# Side-chain replacements in a minibinder against a Bacillaceae polyketide cyclase family protein

The starting design was a 76-residue, three-helix minibinder. Its target was a Bacillaceae protein of the polyketide cyclase / dehydrase and lipid transport family, or possibly one domain of it.

Target sequence: MADFEASVIIRKPIEEVYEYVSNMENMSEFMPNVVKIDKPSDGFLMPGDKVLETRMIRGRETRNELEIVENEKNKHFSYRSDINGLQSTYRYRFSEADGGTKAHFEAIIKTTGLRMRITKRFIVDMLKREDGNQMSYLKDALEGTGPTL

Starting design: DNLVLAIKALKGLIMDDGGFEDEESKRDAEIVRKVAEKYKDTKNEDLTPDDRKEIREALLAGVDLLEILIARAANQ

The predicted pose of the binder on its target:
Amino acid sequence: MADFEASVIIRKPIEEVYEYVSNMENMSEFMPNVVKIDKPSDGFLMPGDKVLETRMIRGRETRNELEIVENEKNKHFSYRSDINGLQSTYRYRFSEADGGTKAHFEAIIKTTGLRMRITKRFIVDMLKREDGNQMSYLKDALEGTGPTL
Amino acid sequence: DNLVLAIKALKGLIMDDGGFEDEESKRDAEIVRKVAEKYKDTKNEDLTPDDRKEIREALLAGVDLLEILIARAANQ
Repeated sequence: MADFEASVIIRKPIEEVYEYVSNMENMSEFMPNVVKIDKPSDGFLMPGDKVLETRMIRGRETRNELEIVENEKNKHFSYRSDINGLQSTYRYRFSEADGGTKAHFEAIIKTTGLRMRITKRFIVDMLKREDGNQMSYLKDALEGTGPTL
Repeated sequence: DNLVLAIKALKGLIMDDGGFEDEESKRDAEIVRKVAEKYKDTKNEDLTPDDRKEIREALLAGVDLLEILIARAANQ
């Protein structure tokens, strides 16, 4: 089950919402701590493809490799970081809804090792602080109502 | 949640990975170490609200350091 999650209704066609999210270069527009995403090519991302995410953490640029796990047009997009006993899977699901598109985000956090397991709740709280509000920012970005990040 | 157990576990995670070279991270790692030591023999149920606040602040600083260490390992 998700460790944190959020949903929004976005007043845009499902194809537009899915394409915006699945083009990961757009992530810096709705995730405040993401500086950029570097893709190895400009093509459509397939499961198994890897991208390099740059985040600002405590004033430092920090890089993480992300692997695409799911990419199903207009339905699912998900990616994963799996480093040093911490696995983070971010999953986006899209469905048609009255008034536009329902976009649902889930974060699934798995930890290995005793010390990492004991600290999991605080790790989840940290990730939620960084990323827990992204869906409202996504809505604002797609509908043109939010400030530039 | 057991704040005493959590701060002790986090101290182990960040201290076992060696050290930080920058002064800000060293300062925050030292805060985690000092807080874990200060409360090492304190039962979680005996913590005052001020104790809990101190430990939570140290935990927040320490998980940020842990995020940095995890990212550093991935890029090296």

Binder helices 1 and 3 lay against a hydrophobic helical patch formed by target M116, I118, F122, I123 and M126, and helix 3 continued onto the strands bearing target I57, T62, I83 and L86. Around this patch, acidic binder residues paired with target R58, R60, R115, R121 and R129.

All structures and binding outcomes here were computed, and none was measured. Each trial made replacements in the binder and was compared with the parent, the best design up to that point.

## Trial 1: D16E and S25R

D16 in helix 1 formed a salt bridge with target R115, and S25 in helix 2 grazed target R60. Replacing both was predicted to be deleterious, so the parent stayed. The variant could not be placed reliably, leaving no contacts to interpret, although an arginine near target R60 may have been repelled.

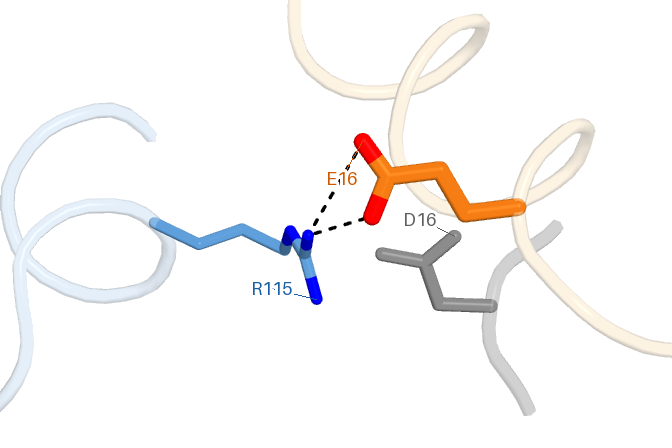
D16E beside target R115, with the old side chain in gray, the new one in orange and target residues in blue. Only one of the repeated predictions is pictured each time, with dashes for its possible hydrogen bonds; the text counts only contacts that most of the models share.

## Trial 2: E67Q

E67 in helix 3 rested against target I57 and M126, close to the like charge of target E130. Glutamine was predicted to be neutral and was not kept. It preserved the packing and removed the charge conflict, but binder E24 lost its salt bridge to target R58, perhaps offsetting any gain.

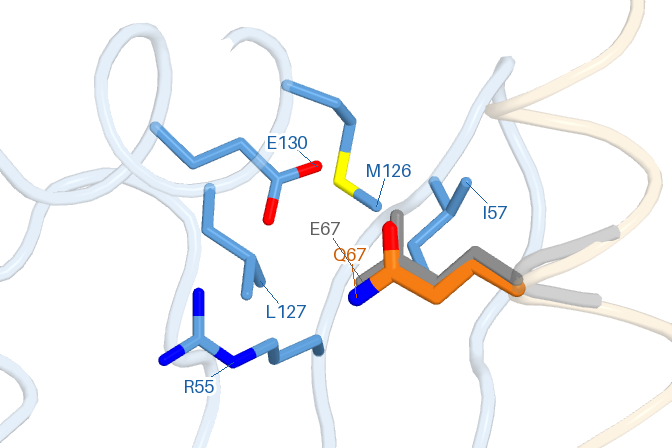
E67Q among target R55, I57, M126, L127 and E130.

## Trial 3: D16E and T42V

D16 paired with target R115, while the loop residue T42 had no consistent target contact. Predicted binding was essentially unchanged, and the parent stood. E16 maintained the salt bridge and V42 stayed off the interface. This apparent tolerance of glutamate points to S25R as the likelier problem in trial 1.

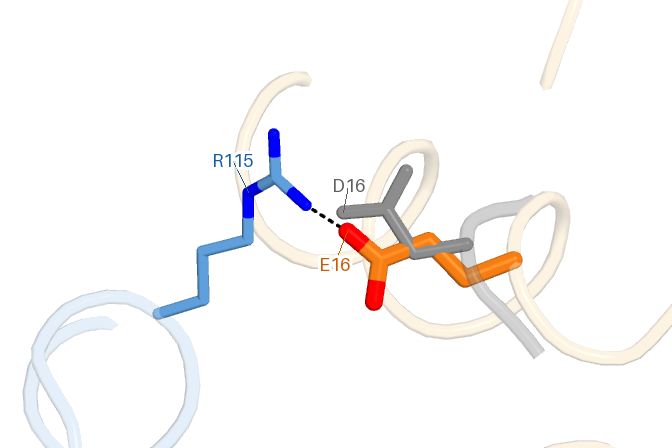
D16E next to target R115.

## Trial 4: N75E

Near the end of helix 3, N75 leaned on target R63 and hydrogen-bonded to its backbone. The replacement was computed to be neutral and was set aside. E75 only brushed that arginine, suggesting the hydrogen bond was dispensable. Elsewhere, binder L13 reached target T119, while binder L3 and L66 lost their packing against target F122 and M116, respectively.

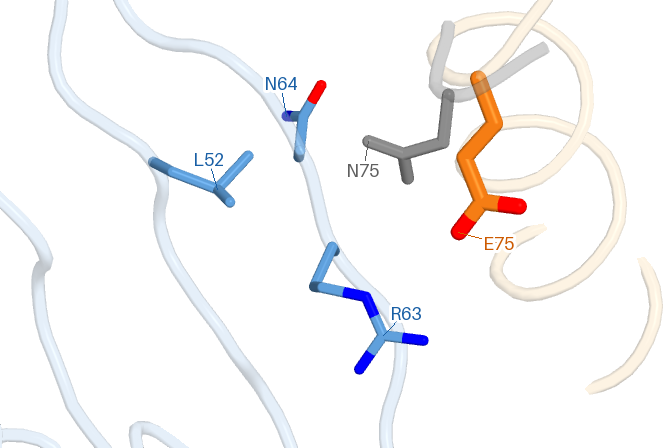
N75E with target L52, R63 and N64.

## Trial 5: D64E

D64 in helix 3 formed salt bridges with target R58 and R129 but also sat near target E130. Glutamate was predicted to stabilize the complex, and this variant became the parent. E64 held on to target R58, gave up the R129 bridge and added packing against target M126, with E130 no longer close. The extra methylene probably supplied nonpolar contact while placing the charge more comfortably.

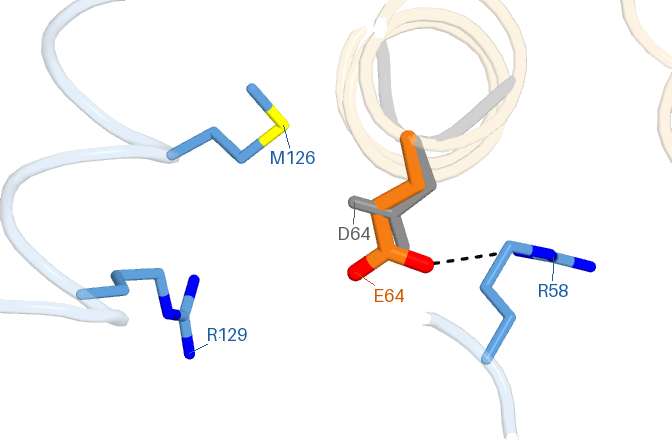
D64E with target R58, M126 and R129.

## Trial 6: D22F

The loop residue D22 made a salt bridge with target R60. Phenylalanine left predicted binding about the same and was not adopted. Its ring lay against that arginine, so packing may have compensated for the lost ion pair. Binder V63 and I68 also picked up target I123 and T62, respectively, while binder L65 lost target R58.

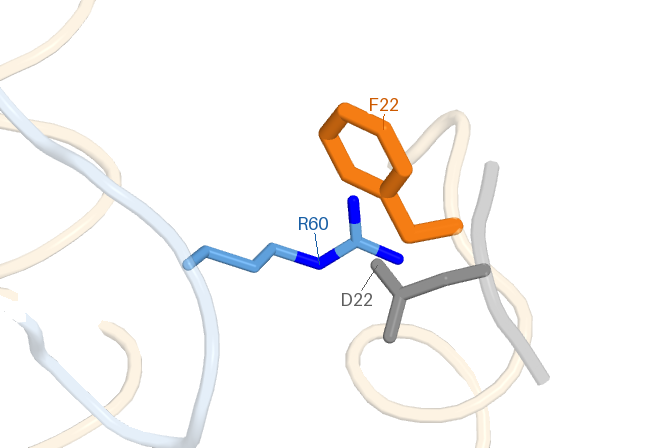
D22F beside target R60.

## Trial 7: V63D

V63 in helix 3 nestled against target F122 and M126. Aspartate was predicted to be strongly deleterious and was rejected. No dependable binding geometry emerged. The likely cause was the cost of stripping water from a carboxylate and burying it among hydrophobic side chains.

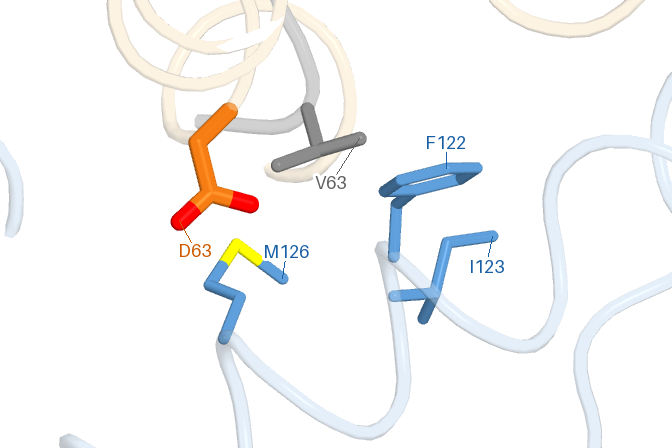
V63D laid onto the parent's pose, with target F122, I123 and M126.

## Trial 8: D1S and L59F

The N-terminal D1 paired with target R121, and L59 in helix 3 contacted target F122. With both replaced, predicted binding was much weaker, and the parent remained. The model did not settle on a bound arrangement. A lost salt bridge, crowding by the larger ring, or both could have been responsible.

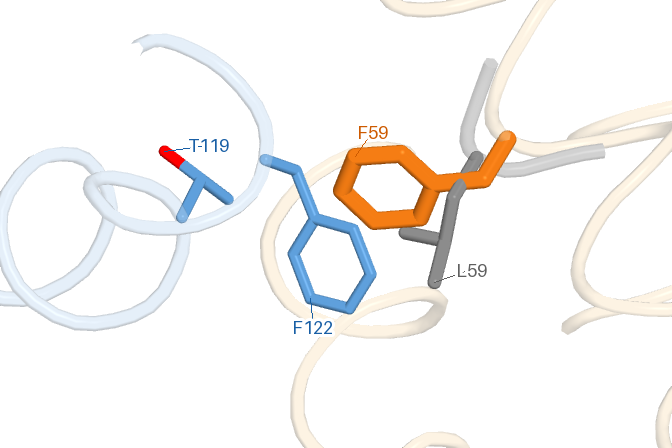
L59F near target T119 and F122.

## Trial 9: S25E

In this parent, S25 made only marginal contact with target R58. Glutamate was predicted to be beneficial and was carried forward. E25 lay along target R60 and formed a salt bridge with it. Binder L13 and I70 gained target T119 and N84, respectively, and binder L65 lost target R58. An acid plausibly suited this arginine-rich edge, which also fits the setback when S25R was present.

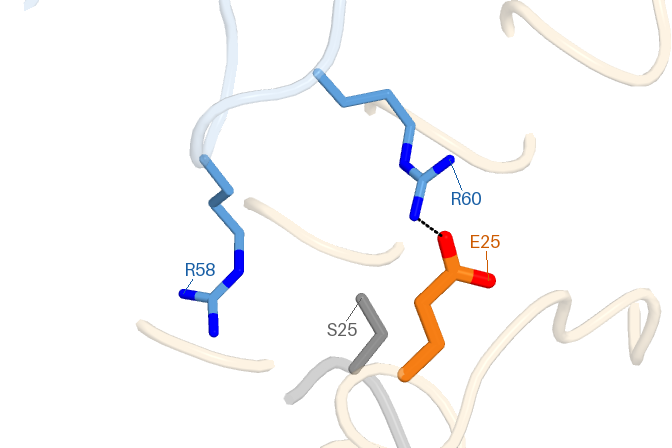
S25E with target R58 and R60.

## Trial 10: L13W and D16R

L13 in helix 1 touched target R115, M116 and T119, and D16 paired with the same arginine. The double replacement was computed to be highly unfavorable and was dropped. It gave no trustworthy pose. Tryptophan may have been too bulky, and arginine may have turned attraction into repulsion, but their effects could not be separated.

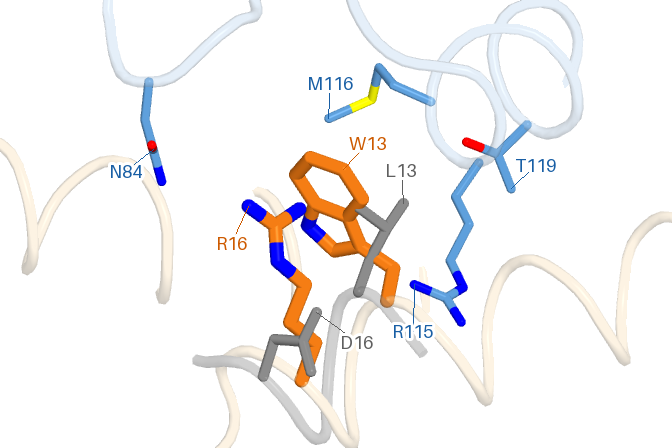
L13W and D16R with target N84, R115, M116 and T119.

## Trial 11: L5E

L5 in helix 1 sat against target I118. Glutamate was predicted to destabilize the complex severely, so leucine stayed. E5 still reached that isoleucine, and binder I70 lost contact with target N84. These small changes hardly explain so large a penalty, though placing a charge against a nonpolar surface may have been costly.

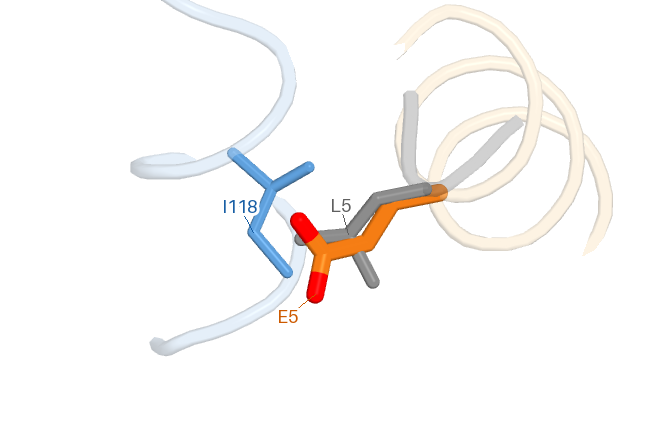
L5E beside target I118.

## Trial 12: L59R

L59, which contacted target F122, was now replaced alone. Predicted binding was far weaker with arginine, and the parent was retained. The variant's placement was uncertain, but a long, charged side chain was presumably a poor substitute for leucine against that aromatic ring.

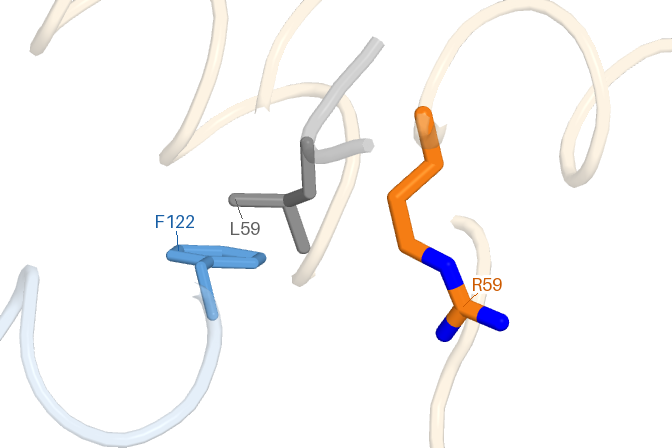
L59R beside target F122.

## Trial 13: E21K and E64D

The loop residue E21 had no persistent target contact, while E64 touched target M126 and paired with target R58. The combination was predicted to be strongly deleterious and was discarded. No reliable complex was obtained. Undoing trial 5 probably accounted for some of the loss, and its size hints that the E21K charge reversal also mattered.

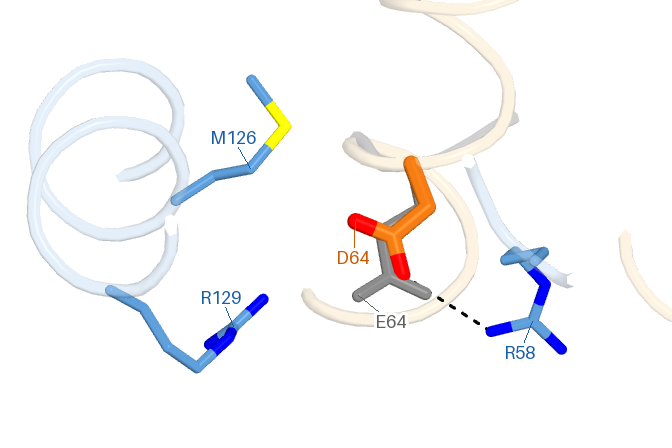
E64D with target R58, M126 and R129.

## Trial 14: E67K

E67 still lay against target I57 and M126, near target E130. Lysine was computed to be unfavorable and was not kept. K67 retained only the contact with target M126 and formed no salt bridge to E130. Together with E67Q, this suggests that packing mattered more here than relieving the charge conflict.

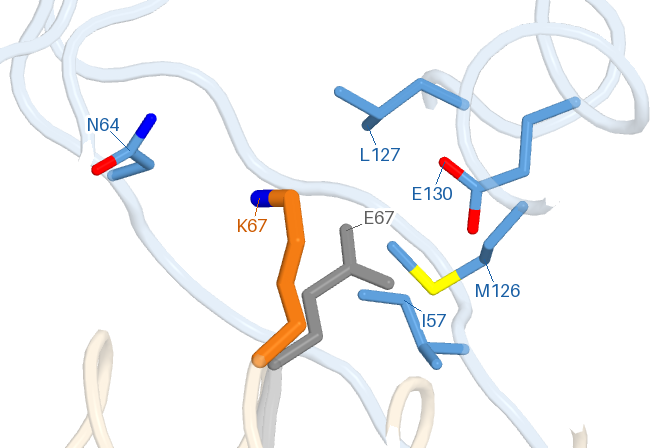
E67K among target I57, N64, M126, L127 and E130.

## Trial 15: L60K

L60 in helix 3 just skimmed target R129. Predicted binding was stronger with lysine, which entered the parent. K60 rested against that arginine despite their like charges. The contacts do not readily explain the gain, though closer packing may have outweighed the repulsion.

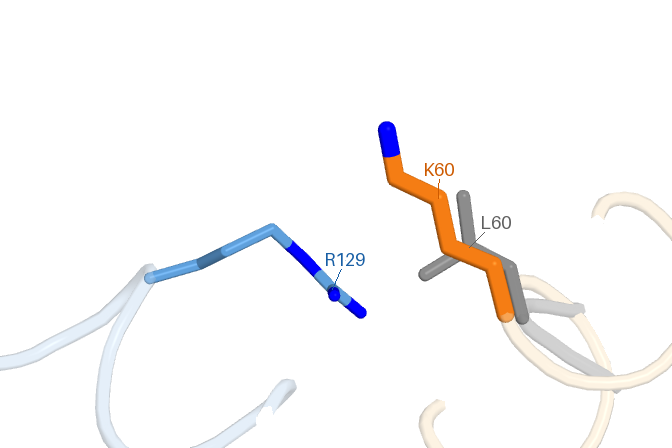
L60K next to target R129.

## Trial 16: A74M

A74, late in helix 3, touched target I83. Methionine was predicted to destabilize the complex, so alanine stayed. M74 kept that contact and also reached target N64 and E65. Its wider reach may have come at the price of crowding, or of immobilizing a flexible side chain.

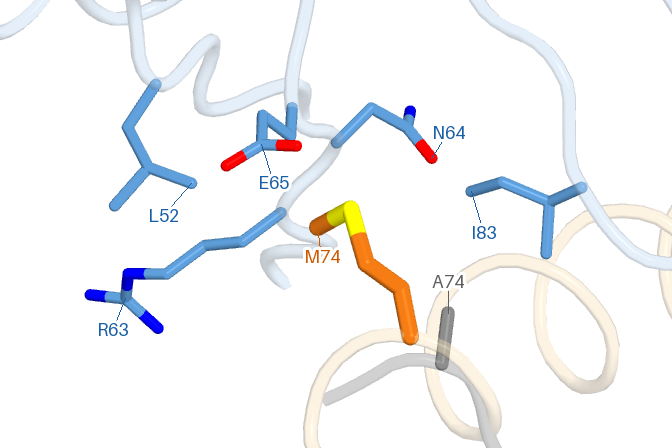
A74M with target L52, R63, N64, E65 and I83.

## Trial 17: L66Y and E67Y

L66 made only light contact with target I123, while E67 remained against target I57 and M126, near E130. The two tyrosines were computed to be favorable, and both were carried forward. Y66 settled against target M116. Y67 spanned target I57, T62, I83, L86 and M126 and hydrogen-bonded to target N64, and binder V63 gained target I123. Y67 appeared to fill the space between the target's helix and strands, but neither replacement was tested alone.

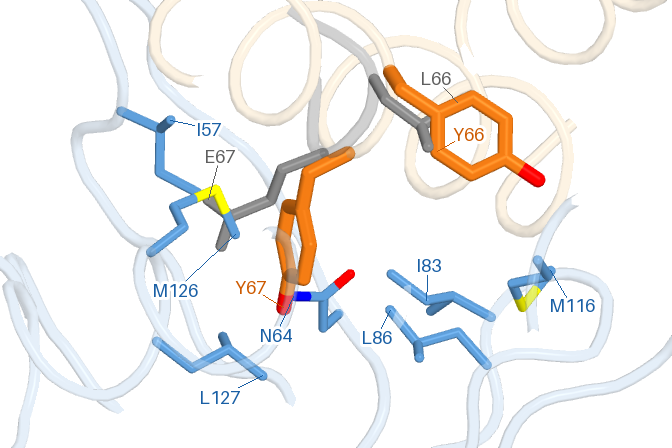
L66Y and E67Y with target I57, N64, I83, L86, M116, M126 and L127.

## Trial 18: D17L and A61D

D17 in helix 1 grazed target N84, and A61 in helix 3 scarcely reached target R58. The pair was predicted to be beneficial, and both were kept. L17 remained peripheral, whereas D61 formed a salt bridge with target R58, which binder I68 now also touched. That bridge is a plausible explanation, although a contribution from D17L cannot be excluded.

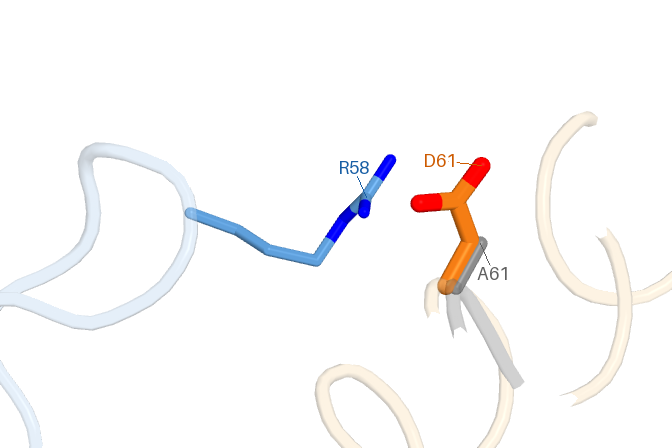
A61D beside target R58.

## The resulting design and what the predictions favor

The trial 18 variant was the best overall, carrying D17L, S25E, L60K, A61D, D64E, L66Y and E67Y. Its predicted binding was much stronger than that of the starting design, and its interface was modelled with confidence.

Final design: DNLVLAIKALKGLIMDLGGFEDEEEKRDAEIVRKVAEKYKDTKNEDLTPDDRKEIREALKDGVELYYILIARAANQ

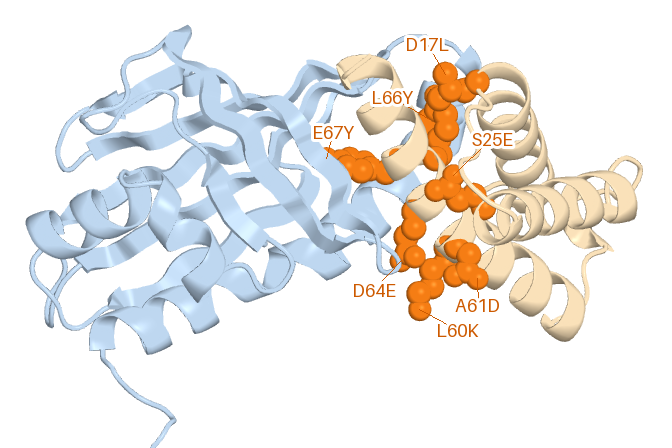
The whole final complex, with the target in pale blue, the binder in pale orange and side chains that differ from the start as orange spheres.

The predictions favor a hydrophobic center, with binder L5 against target I118, binder L59 and V63 around target F122, and binder L13 beside target M116. Tyrosines at binder positions 66 and 67, favored as a pair, extend this surface toward the target's strands, where binder position 74 does better as alanine than as methionine.

At the rim, the predictions favor acids facing arginines: binder E25 toward target R60, binder E64 and probably D61 toward target R58, and either acid at binder position 16 toward target R115. Binder K60 is the exception, preferred to leucine even beside target R129.

Above all, the predictions argue against the charged replacements tried at binder positions 5, 59 and 63. Lysine at binder position 67 is also disfavored. More tentatively, since these were only tried in pairs, they discourage larger aromatics at binder positions 13 and 59 and positive charges at 16, 21 and 25.